# Designing a minibinder for pyridoxamine 5'-phosphate oxidase

The target is pyridoxamine 5'-phosphate oxidase from Geodermatophilaceae.

Target sequence: MTPAEGERRVDVLDEAECRALLAASSLARVAFTEGAMPAIQPASFGMSGNDLVISSGLDSGMVAGSRGAVLAFEVDDYDVGARTGWSVTVIGPSRLISDPSRVTALDALGIAPWVPATTRCYIALHMTVVRGRRISSLEAIDSGRPPPYTDPAQDPRMPH

Starting binder: SESSQKKIMKAIKKAIKKLKKKKEENAGEDDKAIEDQIYADLAKDLRKIGASQSQVKLIIGIVPLL

Predicted structure:
């Protein structure tokens, strides 16, 4: 019948699940300040130990806004129709990595920015505060069906 | 600077701990005045550390979502 109002679950994800979700992701939204204004920008990233390695360019507002600042970083994967999914938010200190030998070493992570930068660099964000949550619906749980946006049986090229 | 970033993170962690403790003590009840004071204290701490107004606003806006 009609599900009761408020039959949504919000679960806090533990750190291991947050790390697994981040490791399986490649695009995030980074929140920083540019001049006196807050800004949000999508960015490609990878993981190296306890650092989130964010691809950027030396002349970007993100690099300028990261100097001496704490950054916020968010990855999510929601089904808009079902209004279910998860998000992981990270807040931590950041540092610029622009030394050519260190940039070359980090290229091994295979981070592919969608818009190439003229002078490549990375921002390393240390995972200091990590919080994840999952929004679930009792209807989706009762059906035993995975969310309709990701069916591994229908797309074997997307194993996650 | 690394010193400023460490102080900022310590202030954020302190505020998060206070919010978590309040939530546990008042399960299913929301005391907005106490929460507002926790955020005001965080903003004050961040300004004393030297965080810009934009950085303070960014941090204050994100912590409640955690």
């Amino acid at each position: 019948m009609t599900p009761a109002e408020g039959e949504r679950r919000v679960d806090v994800l533990d750190e291991a699940e947050c790390r697994a979700l981040l490791a399986a992701s490649s695009l995030a939204r980074v929140a920083f300040t540019e001049g006196a204004m807050p800004a949000i920008q999508p960015a490609s990233f990878g993981m190296s130990g306890n650092d989130l390695v964010i691809s950027s360019g030396l002349d970007s507002g993100m690099v300028a806004g990261s100097r001496g600042a704490v950054l916020a970083f968010e990855v999510d994967d929601y089904d808009v129709g079902a209004r279910t999914g998860w998000s992981v938010t990270v807040i931590g200190p950041s540092r610029l990595i622009s030394d050519p030998s260190r940039v070359t070493a980090l290229d091994a992570l295979g981070i592919a920015p969608w818009v190439p930068a003229t002078t490549r660099c990375y921002i390393a964000l240390h995972m200091t505060v990590v919080r994840g949550r999952r929004i679930s619906s009792l209807e989706a749980i009762d059906s035993g069906r995975p969310p309709p946006y990701t069916d591994p049986a229908q797309d074997p090229r997307m194993p996650h | 600077s690394e010193s400023s970033q460490k102080k900022i993170m310590k202030a954020i962690k302190k505020a998060i701990k206070k919010l978590k403790k309040k939530k546990e003590e008042n399960a299913g009840e929301d005391d907005k005045a106490i929460e507002d004071q926790i955020y005001a204290d965080l903003a004050k701490d961040l300004r004393k550390i030297g965080a810009s107004q934009s950085q303070v606003k960014l941090i204050i806006g994100i912590v409640p979502l955690l």

All structures and binding effects here are computed predictions, not measurements.

## Design 1: S1L/L66W

Problem: The starting binder cannot be placed reliably on the target, so its terminal residues, Ser1 and Leu66, have no known partners. Is S1L/L66W, which enlarges both, likely to gain or lose affinity?

Solution: Likely neither; predicted affinity holds. Extra hydrophobic bulk at the ends leaves the placement unresolved, and the start remains the running best.

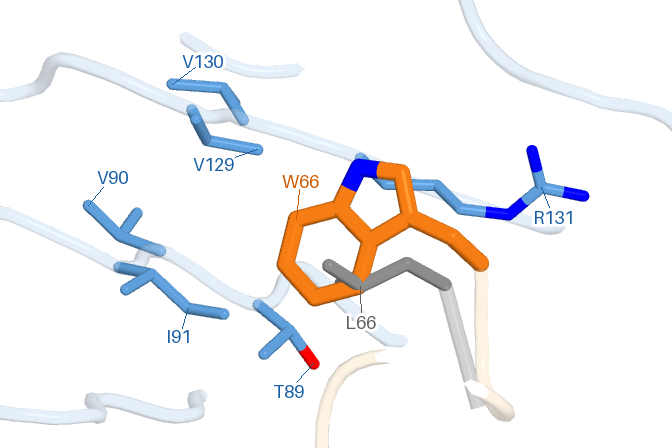
L66W near target Thr89, Ile91 and Val129, with the old side chain gray, the new one orange and target residues blue. Throughout, dashed lines are the polar contacts of just the one model drawn; only those that persist from model to model count as bonds in the text.

## Design 2: L65A

Problem: Binder Leu65, in helix 3, has no established contacts. How does trimming it to alanine affect affinity?

Solution: There is no discernible predicted effect, and the substitution is not kept. The binder still lacks a defined site.

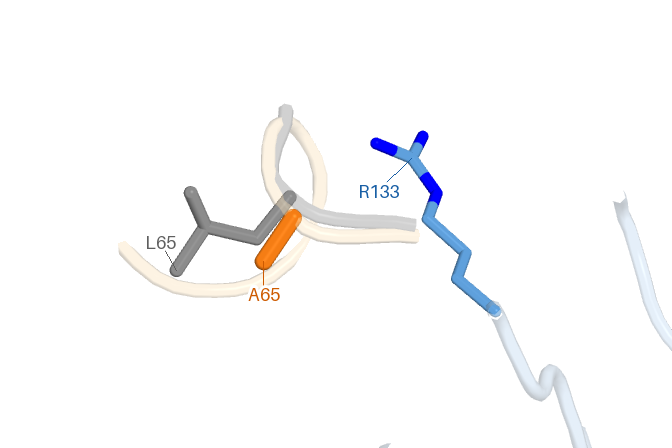
L65A near target Arg133.

## Design 3: K13L

Problem: Binder Lys13, in helix 1, has no known partner. With uncharged leucine there, how would the binder fare?

Solution: It is predicted to be on par with the running best. Docking remains uncertain, and lysine stays.

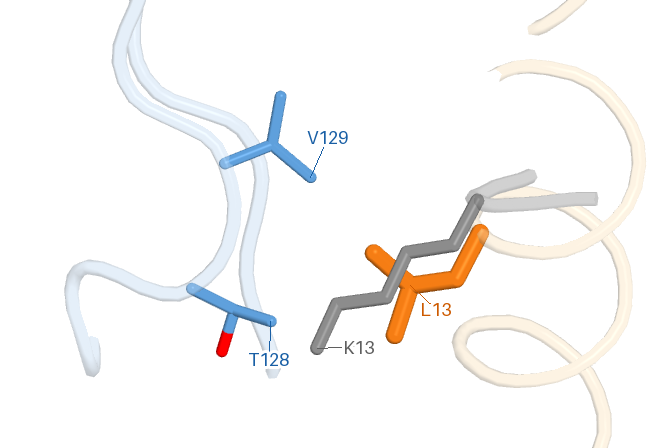
K13L near target Thr128 and Val129.

## Design 4: Q55E

Problem: Binder Gln55, in helix 3, has no assignable contacts. Is turning its amide into a carboxylate likely to gain or lose affinity?

Solution: A loss is predicted, so glutamine stays. Glutamate adds charge and removes a hydrogen-bond donor, but no dependable structure shows whether either matters.

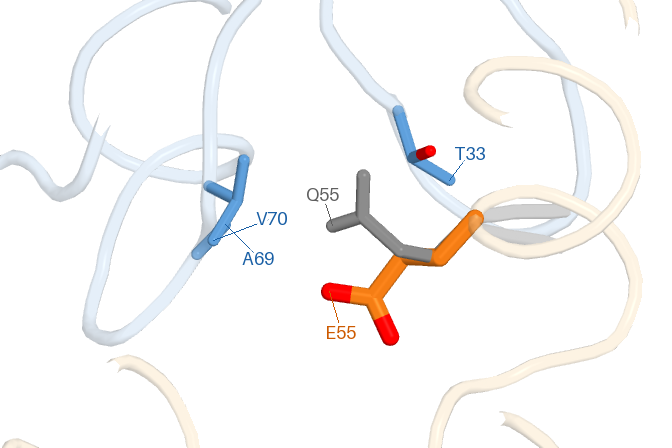
Q55E near target Thr33, Ala69 and Val70.

## Design 5: S54T/Q55L

Problem: The binder's Ser54 and Gln55 are polar neighbors in helix 3 with unknown partners. What does the more hydrophobic pair S54T/Q55L do to affinity?

Solution: Predicted affinity decreases, and both are dropped. The binding geometry stays unclear, and neither substitution can be blamed alone.

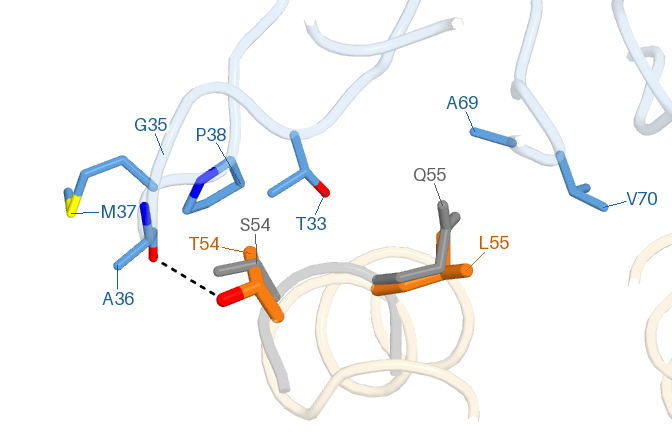
S54T/Q55L near target Thr33, Ala36 and Val70.

## Design 6: I16V/S54F/I62L

Problem: These substitutions shorten binder Ile16 in helix 1 and, in helix 3, replace Ser54 with an aromatic residue and shift the branch of Ile62. None has known contacts. How would the binder fare?

Solution: It is expected to do worse than the running best and is discarded. No clear interface emerges to explain why.

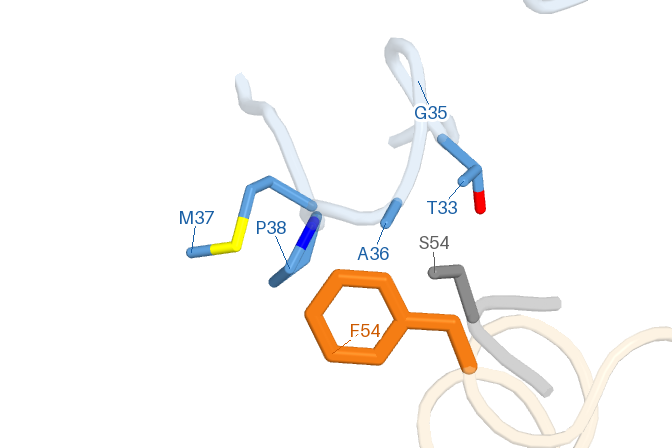
S54F near target Thr33, Ala36 and Pro38.

## Design 7: Q5W/S54E

Problem: Binder Gln5 in helix 1 becomes bulky tryptophan, and Ser54 in helix 3 becomes acidic. Neither has established partners. Is affinity likely to rise or fall?

Solution: It is predicted to fall, and the placement is too uncertain to suggest a cause. The start remains the running best.

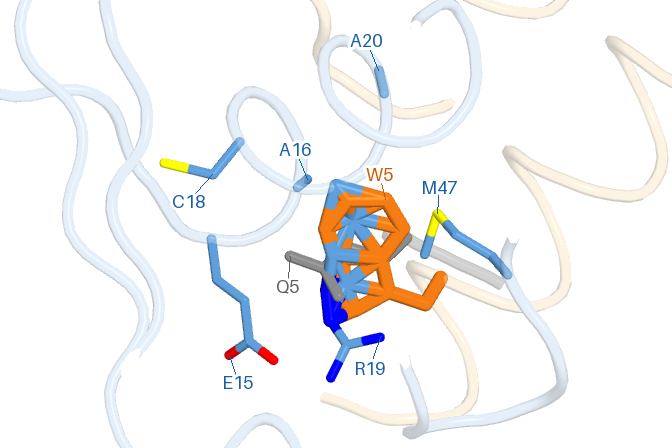
Q5W near target Glu15, Arg19 and Met47, with the old binder laid onto the new pose.

## Design 8: K20E/L58F

Problem: This pair reverses the charge of binder Lys20 in helix 1 and replaces Leu58 in helix 3 with an aromatic residue. Neither has defined contacts. What is the effect on affinity?

Solution: Predicted affinity increases, giving a new running best. The binder now settles against the target's strands. Its Glu20 forms a salt bridge with target Arg131, while its Phe58 rests on target Ala31, Phe32, Leu71 and Ala72. Charge pairing and ring burial plausibly anchor one helix each, though their contributions cannot be separated.

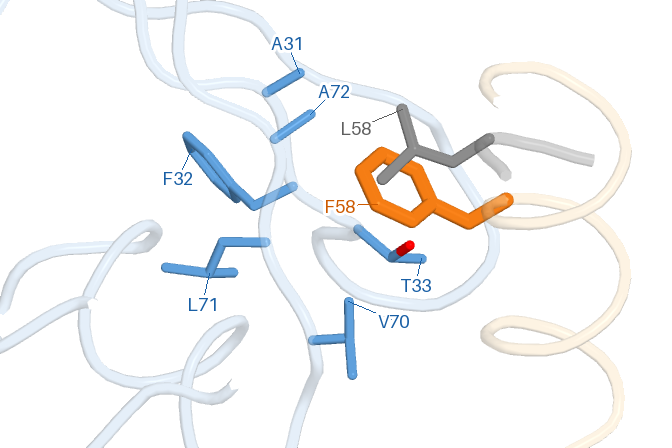
L58F near target Ala31, Phe32, Leu71 and Ala72.

## Design 9: S54K/F58W

Problem: Binder Ser54 grazes target Thr33, Gly35 and Ala36, and binder Phe58 covers the patch around target Phe32 and Leu71. How would the larger pair S54K/F58W fare?

Solution: It is predicted to fare far worse and is dropped. The defined docking disappears. Tryptophan may overfill the patch, lysine may crowd the target loop, or both.

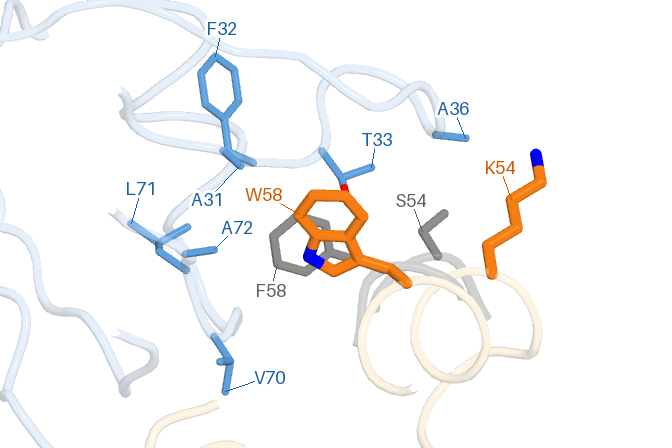
S54K/F58W near target Phe32, Ala36 and Leu71.

## Design 10: I62V

Problem: Binder Ile62, in helix 3, lies against target Ala72 and Ile91. Is valine, one carbon smaller, likely to gain or lose affinity?

Solution: A gain is predicted, and I62V is carried forward. Valine keeps both partners, while target Val70 gains packing from binder Ile59 and loses it from binder Ile8. The shorter side chain may let helix 3 seat more snugly.

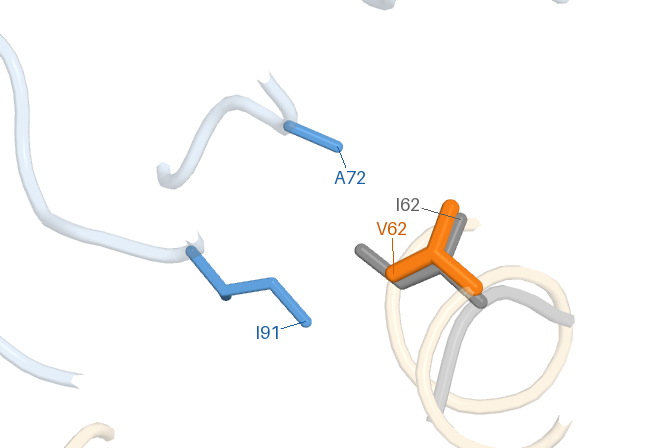
I62V near target Ala72 and Ile91.

## Design 11: I8A/K13S/E20K

Problem: In binder helix 1, Ile8 brushes target Val70, Lys13 leans on target Thr128, and Glu20 pairs with target Arg131. How does I8A/K13S/E20K affect affinity?

Solution: Predicted affinity decreases sharply, and none is kept. The binder loses its settled position. Lysine facing arginine is a likely cause, replacing attraction with repulsion, but the two truncations may also cost packing.

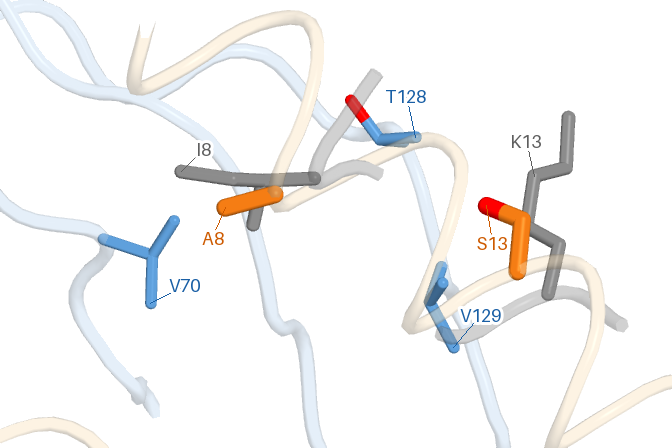
I8A/K13S near target Val70, Thr128 and Val129.

## Design 12: V62L

Problem: Binder Val62 contacts target Ala72 and Ile91. Were it leucine, how would the binder fare?

Solution: It is expected to fare worse, so valine stays. Placement becomes unreliable. Since valine also outperforms isoleucine, this spot seems to suit a compact hydrophobic side chain.

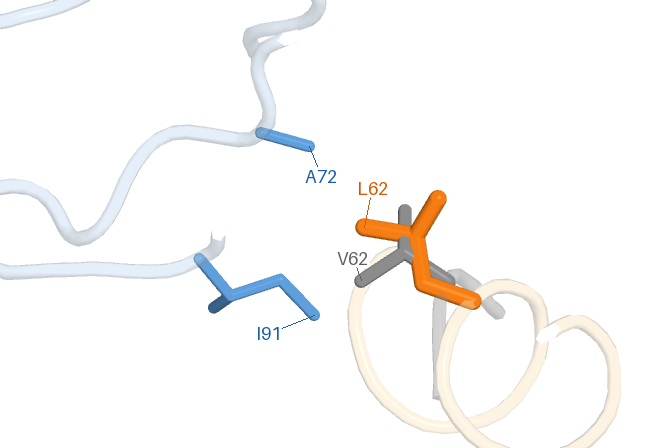
V62L near target Ala72 and Ile91.

## Design 13: Q5L/S54A

Problem: Binder Gln5 hydrogen-bonds to the backbone of target Gly68 and touches target Pro93. Binder Ser54 skims target Thr33 and Ala36. Is the less polar Q5L/S54A likely to gain or lose affinity?

Solution: It is predicted to gain and becomes the running best. Binder Leu5 lies against target Gly68, Ala69 and Pro93, binder Ala54 meets target Ala36, and binder Gln55 gains a hydrogen bond to target Thr33. Together these may outweigh the lost backbone bond, though neither substitution is tested alone.

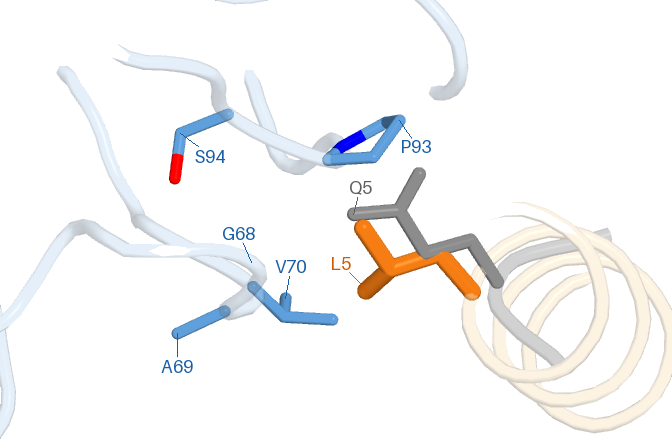
Q5L near target Gly68, Ala69 and Pro93.

## Design 14: I16E

Problem: Binder Ile16, in helix 1, rests on target Val129. What does glutamate here do to affinity?

Solution: Predicted affinity drops steeply, so isoleucine stays. No reliable complex remains, probably because a carboxylate is costly to bury against a nonpolar valine.

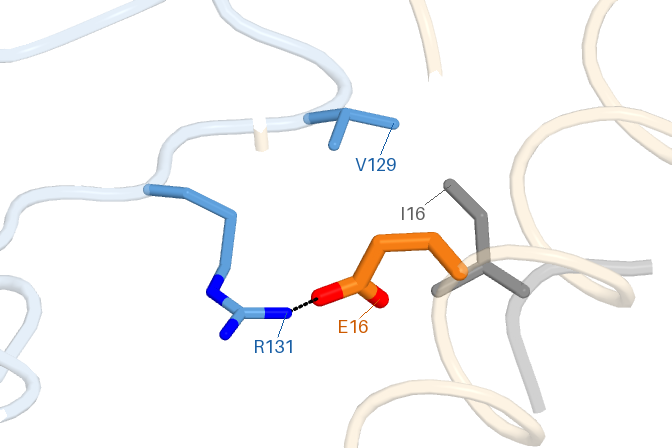
I16E near target Val129 and Arg131.

## Design 15: M9Y/E20R

Problem: In binder helix 1, Met9 nestles among target Val70, Ile91, Gly92, Pro93 and Thr128, and Glu20 pairs with target Arg131. How would M9Y/E20R fare?

Solution: It is predicted to be far worse than the running best and is discarded. Docking becomes uncertain. A rigid tyrosine ring may not fit where flexible methionine does, and the new arginine may repel target Arg131.

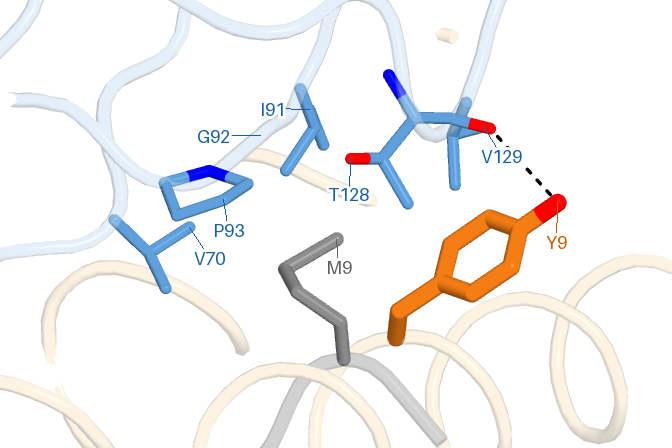
M9Y near target Val70, Ile91, Pro93 and Thr128.

## Design 16: K22A/K48D/L65S

Problem: Binder Lys22, Lys48 and Leu65, in helices 1, 2 and 3 respectively, make no lasting target contact. Is K22A/K48D/L65S likely to gain or lose affinity?

Solution: A gain is predicted, and all three are kept. Binder Ser65 only grazes target Thr89, which explains little. Reduced positive charge might suit a site bearing target Arg131 and Arg133.

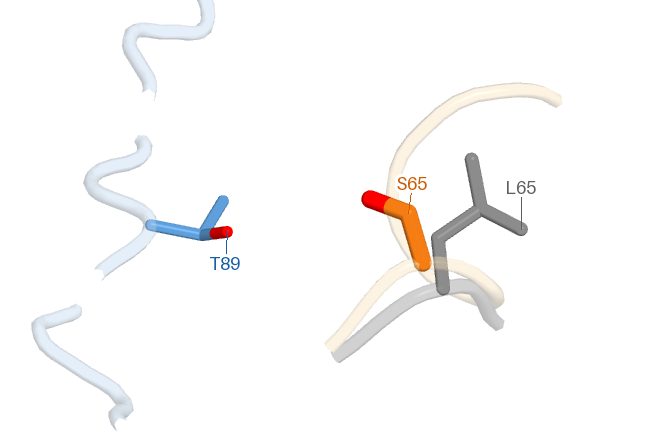
L65S near target Thr89.

## Design 17: D31L

Problem: Binder Asp31, in helix 2, has no consistent target partner. How does hydrophobic leucine there affect affinity?

Solution: Predicted affinity is essentially unchanged, and aspartate stays. Leucine finds no partner either, presumably because this position lies outside the interface.

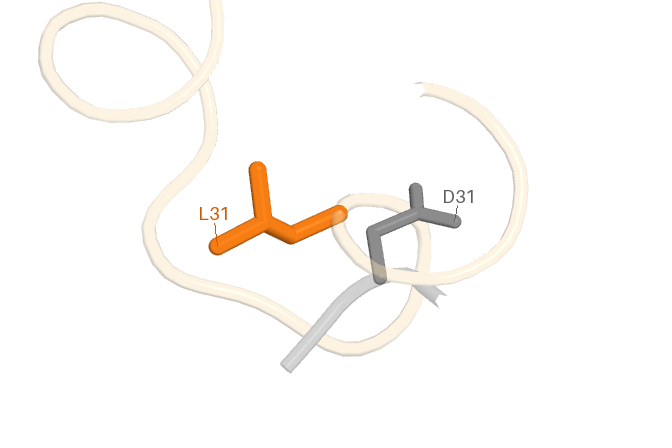
D31L, with no target residue close enough to draw.

## Design 18: S52P

Problem: Binder Ser52, in the loop before helix 3, does not steadily touch the target. How would the binder fare with proline?

Solution: It is predicted to fare better and becomes the running best. Proline makes no lasting contact either, so the interface offers no explanation. Its ring may stiffen the loop and help position helix 3.

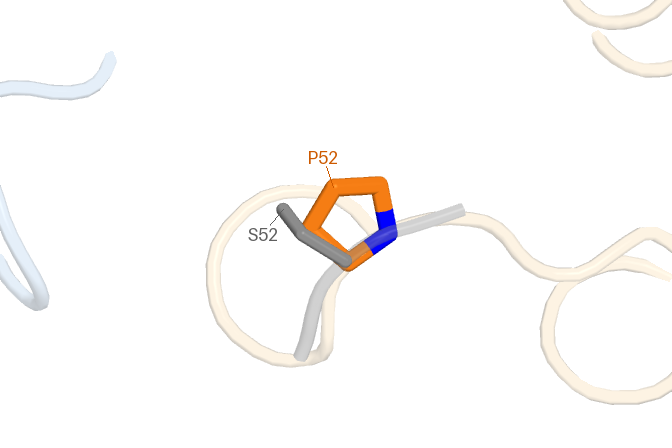
S52P, with no target residue near enough to show.

## Design 19: E20K/F58L

Problem: Binder Glu20 pairs with target Arg131, and binder Phe58 covers target Ala31, Phe32 and Leu71. Is restoring both starting residues likely to gain or lose affinity?

Solution: A large loss is predicted, so the running best stands. Binder Lys20 forms no salt bridge, binder Leu58 reaches target Ala31, Phe32 and Thr33 but not Leu71, and binder Ile12 leaves target Val70. The glutamate and phenylalanine, as a pair, appear to matter even after the other gains.

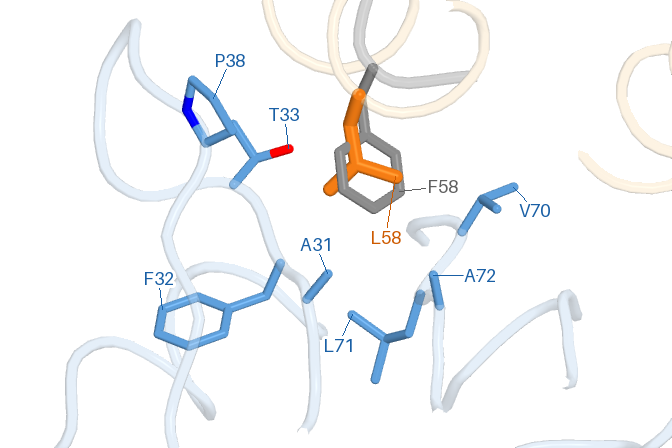
F58L near target Ala31, Phe32, Thr33 and Leu71.

## What this target wants from a binder

The overall best is design 18, predicted to bind far better than the start and with a well-defined interface. It carries Q5L/K20E/K22A/K48D/S52P/S54A/L58F/I62V/L65S.

Final binder: SESSLKKIMKAIKKAIKKLEKAKEENAGEDDKAIEDQIYADLAKDLRDIGAPQAQVKFIIGVVPSL

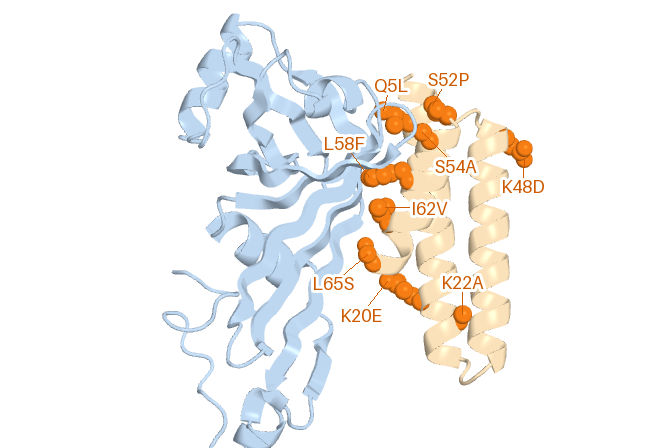
The final complex, with the target pale blue, the binder pale orange and side chains that differ from the start as orange spheres.

The predictions favor a largely hydrophobic face, formed by binder helices 1 and 3, laid across the target's strands. The strongest evidence supports an acid at binder position 20, facing target Arg131, together with phenylalanine at 58, against target Ala31, Phe32 and Leu71.

Along helix 1, the models favor nonpolar Leu5, Met9, Ile12 and Ile16, which between them cover target Val70, Pro93 and Val129. Along helix 3, they favor small alanine at 54, compact valine at 62, and glutamine at 55, which hydrogen-bonds to target Thr33 and the backbone of target Val70. Binder Lys13, Ile59 and Leu66 complete the packing. Proline at 52 is favored without steady contact, and less positive surface charge may help.

The predictions argue against an acid at binder position 16 or 55 and leucine at 62. Positive charge at 20, tyrosine at 9, tryptophan at 58 and anything larger than serine at 54 also look unfavorable, though each is tested only alongside other substitutions.